# Substitutions in a minibinder against a SpoVT-AbrB domain protein

A lone tyrosine sits in a loop at this site on a bacterial SpoVT-AbrB domain-containing protein, the only aromatic residue on an otherwise helical surface rich in aliphatic and charged side chains.

Target sequence: MSKFVSPTVRGQVTIPTDVRKKLQITPKTKFKVYVEDNKVVFEPVSTIDLLLRDLENEARAKGYTREELEKEIDTVREKLMNELY

Starting minibinder, 72 residues: HSSVSSMAQLIVILRKMEGAGPNVQKVVRLLREIIRNADSPELKKLARKALRYAREKFGIPPTAEEAAEEEQ

All structures and effects on binding here are computed, so they are plausible estimates rather than measurements. Each variant is built on the template, meaning the best design so far, and compared with it.

## 1. V12H

Taken alone, V12H is predicted to bind far less tightly than the template. V12, in binder helix 1, lies against target E72, I73 and V76, whereas the histidine variant has no reliable placement. A larger, polar ring probably fits this largely hydrophobic patch poorly.

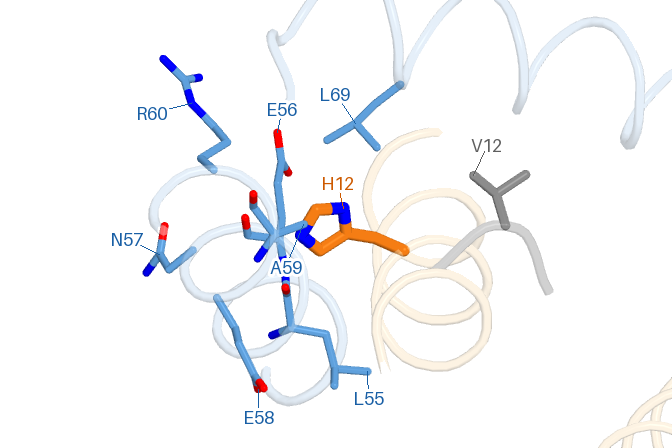
V12H laid onto the template's pose, with the old side chain gray, the new one orange and target residues, including L55, E56 and L69, blue. In every panel, a dashed line is a polar contact in that particular model; the discussion ignores those that don't recur across predictions.

## 2. Q9S

The Q9S variant's predicted affinity is about unchanged, and the template stays. Serine keeps glutamine's contacts from helix 1 to target L52 and I73, suggesting that length matters little here. New contacts elsewhere, including a salt bridge from binder E18 to target K62, bring no net benefit.

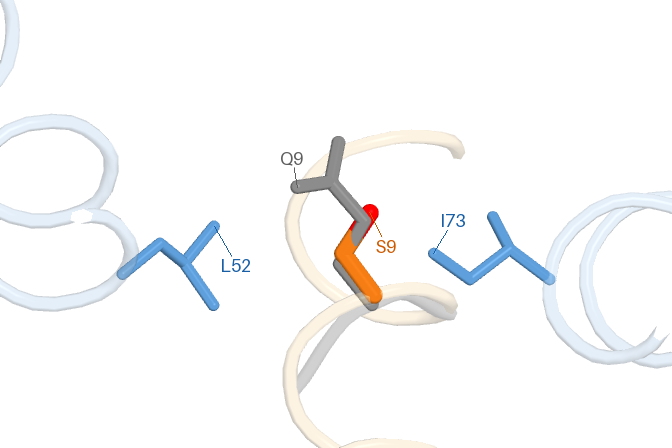
Q9S beside target L52 and I73.

## 3. A8Q

With A8Q, the binder is expected to hold the target far more loosely. A8 in helix 1 rests on target V76 and R77, and the variant cannot be placed with confidence. Alanine's methyl group may allow a close approach that glutamine obstructs.

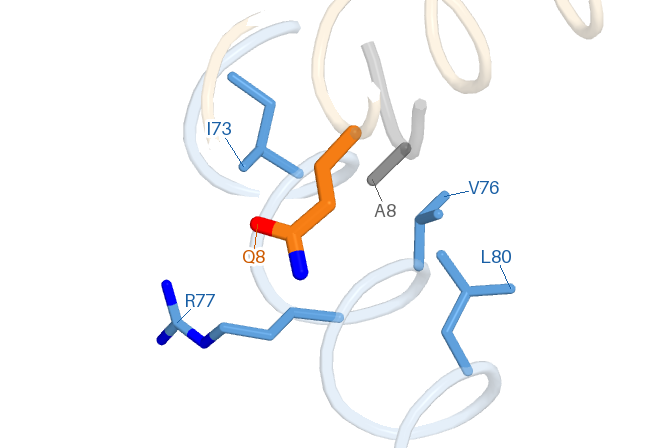
A8Q with target I73, V76, R77 and L80.

## 4. V4L and Q9K

The computed consequence of V4L with Q9K for complex formation is no real difference, so neither is kept. In helix 1, L4 meets target R77, L80 and M81 as valine does. Binder K9 retains target L52 and I73 and adds a salt bridge to E56, whose value may be offset by the cost of desolvating both charges.

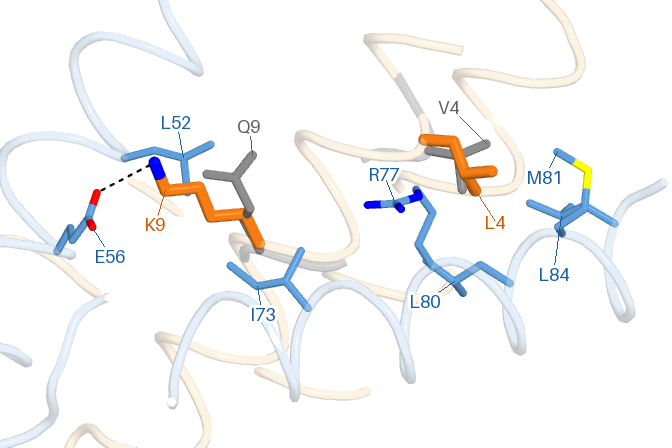
V4L and Q9K with target residues including L52, E56, R77 and M81.

## 5. A8I

On its own, A8I is predicted to bind less tightly than the template. Alanine's contact with target V76 and R77 gives way to an uncertain binding arrangement. Isoleucine is nonpolar, so bulk looks like a problem even without glutamine's polarity.

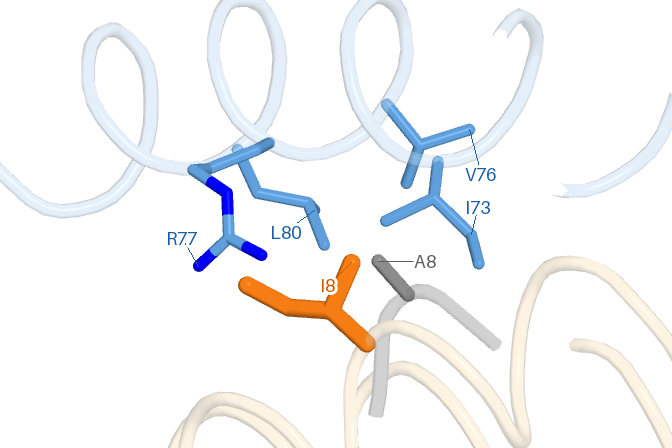
A8I with target I73, V76, R77 and L80.

## 6. V12Y and L46M

Predicted affinity falls sharply for V12Y with L46M. In the template, V12 touches target E72, I73 and V76, while L46 in helix 3 touches target L80 and L84. The variant has no dependable pose. The V12H result casts suspicion on the ring at position 12, but the two substitutions are not separated.

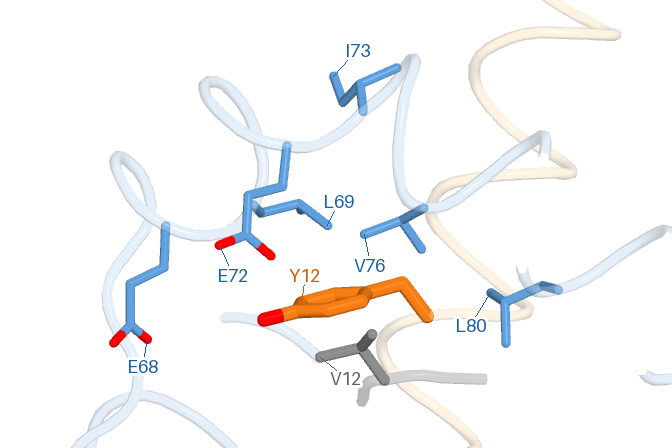
V12Y with target residues including E72, I73 and V76.

## 7. A8V

As for A8V, modelled binding is looser. The complex again becomes uncertain when the alanine facing target V76 and R77 is replaced. Even valine may be too large, and its branched side chain also favors a helix less.

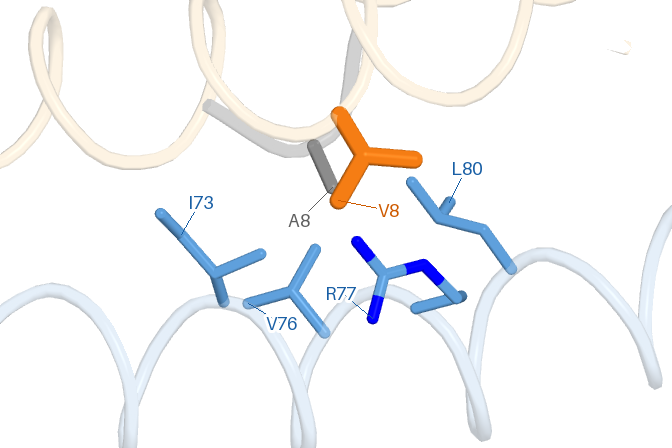
A8V with target I73, V76, R77 and L80.

## 8. Y53V

Y53V brings a predicted gain in complex formation and enters the template. Neither residue at this helix 3 position makes lasting contact with the target. Elsewhere, binder S6 gains a hydrogen bond to target D49, and binder M7 and K49 reach target I48 and L80, respectively. The effect seems indirect, perhaps through how the binder's helices settle together.

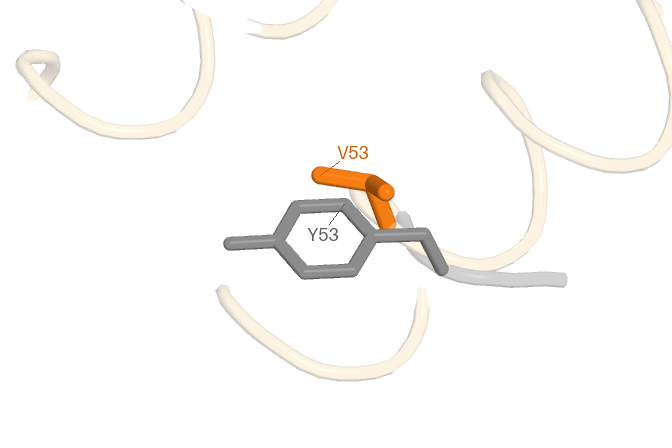
Y53V, with no target residue near enough to draw.

## 9. N23H

By itself, N23H is expected to bind less tightly than the template. N23 in helix 2 leans on target L55 and hydrogen-bonds to E58. H23 instead meets target L84 in a different pose. The ring may be unable to reproduce the amide's fit.

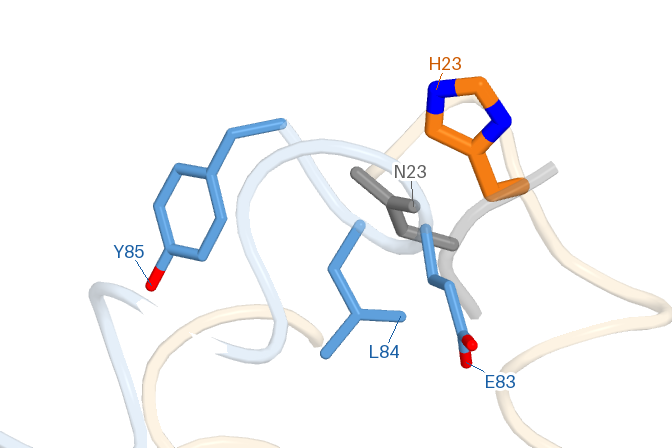
N23H near target E83, L84 and Y85, with the old binder laid onto the new pose.

## 10. M17R

The M17R variant's computed affinity drops steeply. M17, in the loop after helix 1, lies against target E58, while arginine contacts target I48 in a rearranged complex. A salt bridge to that glutamate might seem likely, but none appears, and the position may prefer an uncharged side chain.

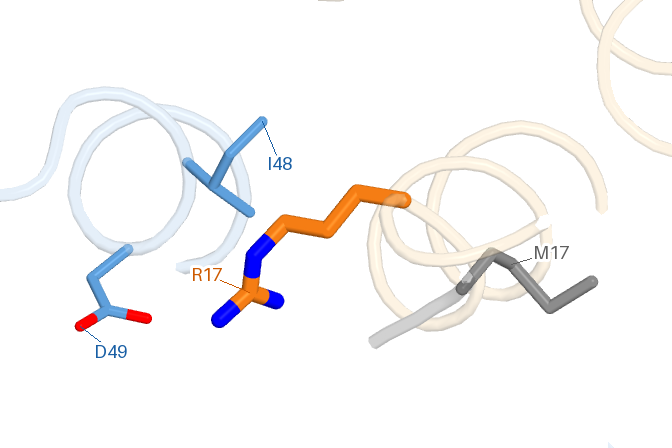
M17R near target I48 and D49, with the old binder laid onto the new pose.

## 11. S5N and V27A

With S5N and V27A, predicted binding is tighter, and both are carried forward. In helix 1, S5 only grazes target R77, and N5 grazes both I73 and R77. In helix 2, V27 sits against target L51 and L55, whereas alanine just brushes L51. These contacts do not explain the gain, and neither substitution can be credited alone.

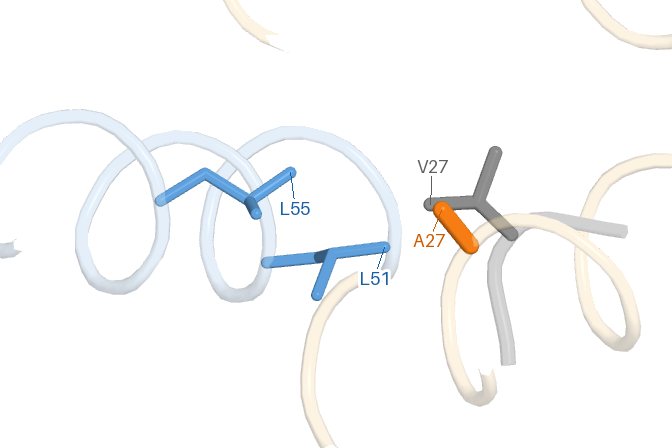
V27A beside target L51 and L55.

## 12. I13L

The modelled effect of I13L on complex formation is a gain, and it joins the template. Leucine keeps this helix 1 position's contacts with target L55 and E56 and extends them to L52 and L69, although binder M7 loses target I48. Branching farther from the backbone probably fits this cluster of leucines better.

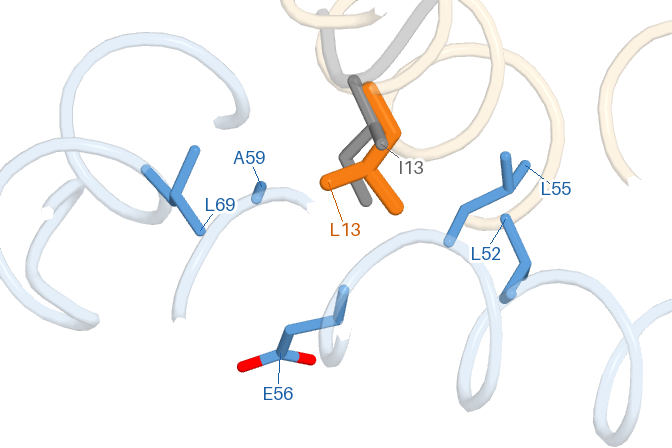
I13L with target L52, L55, E56, A59 and L69.

## 13. K16W

Taken alone, K16W is predicted to bind far less tightly than the template. K16 in helix 1 lies along target Y64, the loop tyrosine, and L69, and forms a salt bridge with E72. In the variant's altered pose, tryptophan contacts target L84 and Y85 and hydrogen-bonds to the L84 backbone. Lysine's slim chain and charged tip likely help fix the original arrangement.

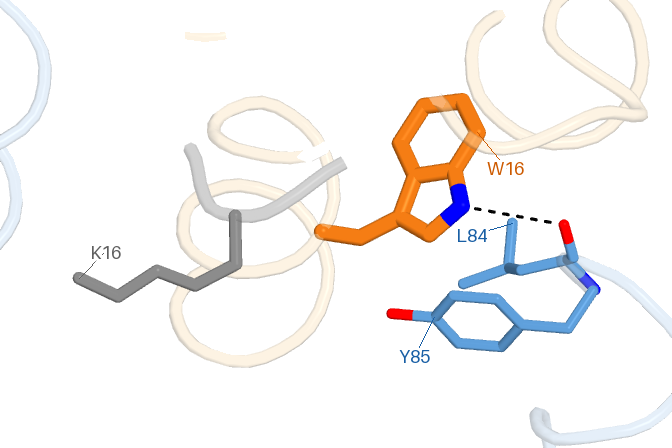
K16W near target L84 and Y85, with the old binder laid onto the new pose.

## 14. L13W

The L13W variant's expected affinity decreases. Tryptophan keeps leucine's target partners, L52, L55, E56 and L69, and adds I73 and a hydrogen bond to the L52 backbone. Binder K16 also reaches target A59. The added contacts do not account for the loss, though accommodating the large ring may strain the fit.

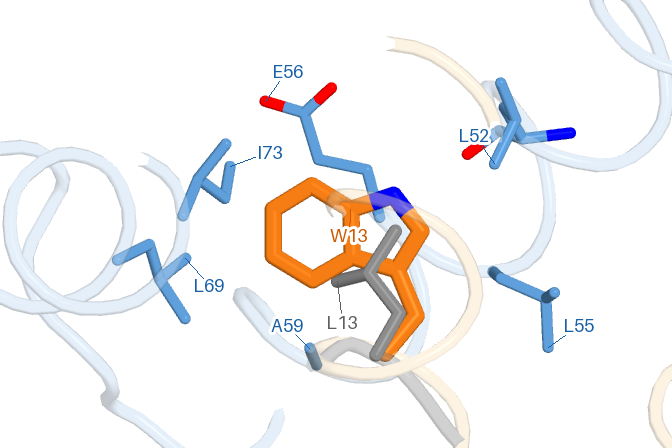
L13W with target residues including L52, L55, L69 and I73.

## 15. L10A and E71A

For L10A with E71A, computed binding is much like the template's, and neither is kept. Shortening L10 in helix 1 leaves only a faint touch on target L52, and position 71 in helix 4 has no persistent target contact either way. Binder A27 settles onto target L51, while binder N23 loses target L55 and binder K45 loses its hydrogen bond to the target E83 backbone. L10 appears dispensable in this pairing.

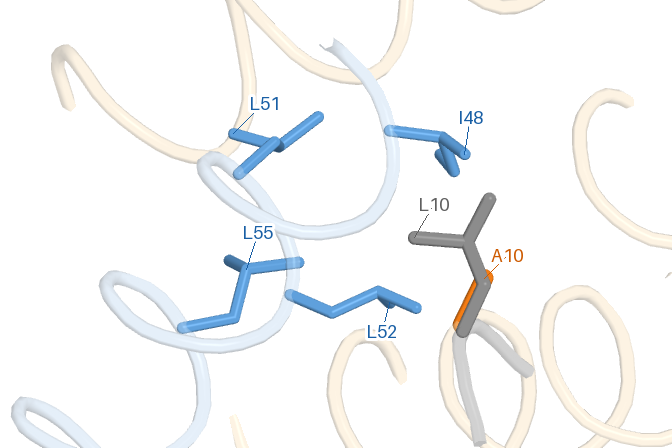
L10A with target I48, L51, L52 and L55.

## 16. A8W and N23K

A8W with N23K gives a large predicted loss in complex formation. Binder position 8 shifts from target V76 and R77 to R77, L80 and M81, the very contacts that binder V4 loses. Binder K23 keeps target L55 and adds D54 and a salt bridge to E58. Crowding by tryptophan would agree with the other position 8 variants, but its effect is not isolated.

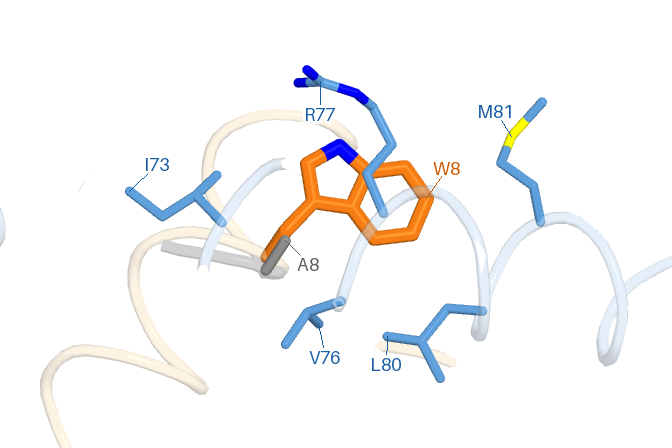
A8W with target I73, V76, R77, L80 and M81.

## The resulting design and the target's preferences

The best design carries S5N, I13L, V27A and Y53V. It is predicted to bind far better than the start, with a confidently modelled interface.

Final sequence: HSSVNSMAQLIVLLRKMEGAGPNVQKAVRLLREIIRNADSPELKKLARKALRVAREKFGIPPTAEEAAEEEQ

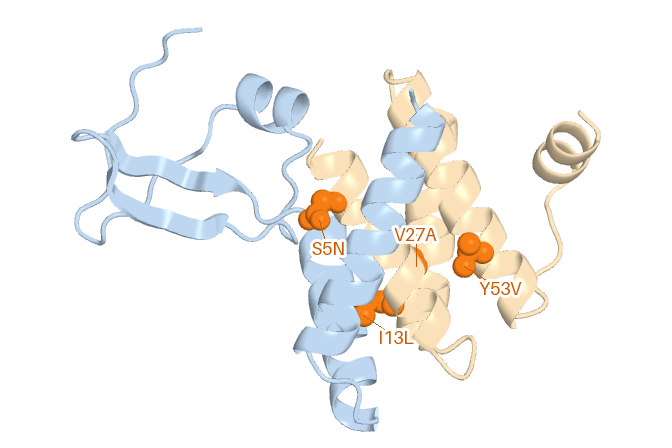
The final complex, with the target pale blue, the binder pale orange and side chains that differ from the start as orange spheres.

The predictions favor an interface carried by binder helix 1, with compact aliphatic side chains against the target's hydrophobic helical faces. That means alanine at 8 and valine at 12 near target V76, and leucine at 13 among target L52, L55 and L69. Lysine suits position 16, where it pairs with target E72 beside Y64. Binder V4, I11 and L46 cover target L80, and binder K49 pairs with target E83, though none of these is varied alone.

Elsewhere on the binder, the predictions favor methionine over arginine at 17, asparagine over histidine at 23, valine over tyrosine at 53, and N5 together with A27. Positions 4, 9 and 10 appear to tolerate the changes tried. The changes to avoid are anything larger than alanine at 8 and rings at 12, 13 or 16. An added salt bridge or hydrogen bond does not by itself signal tighter predicted binding, and a close fit seems to matter more.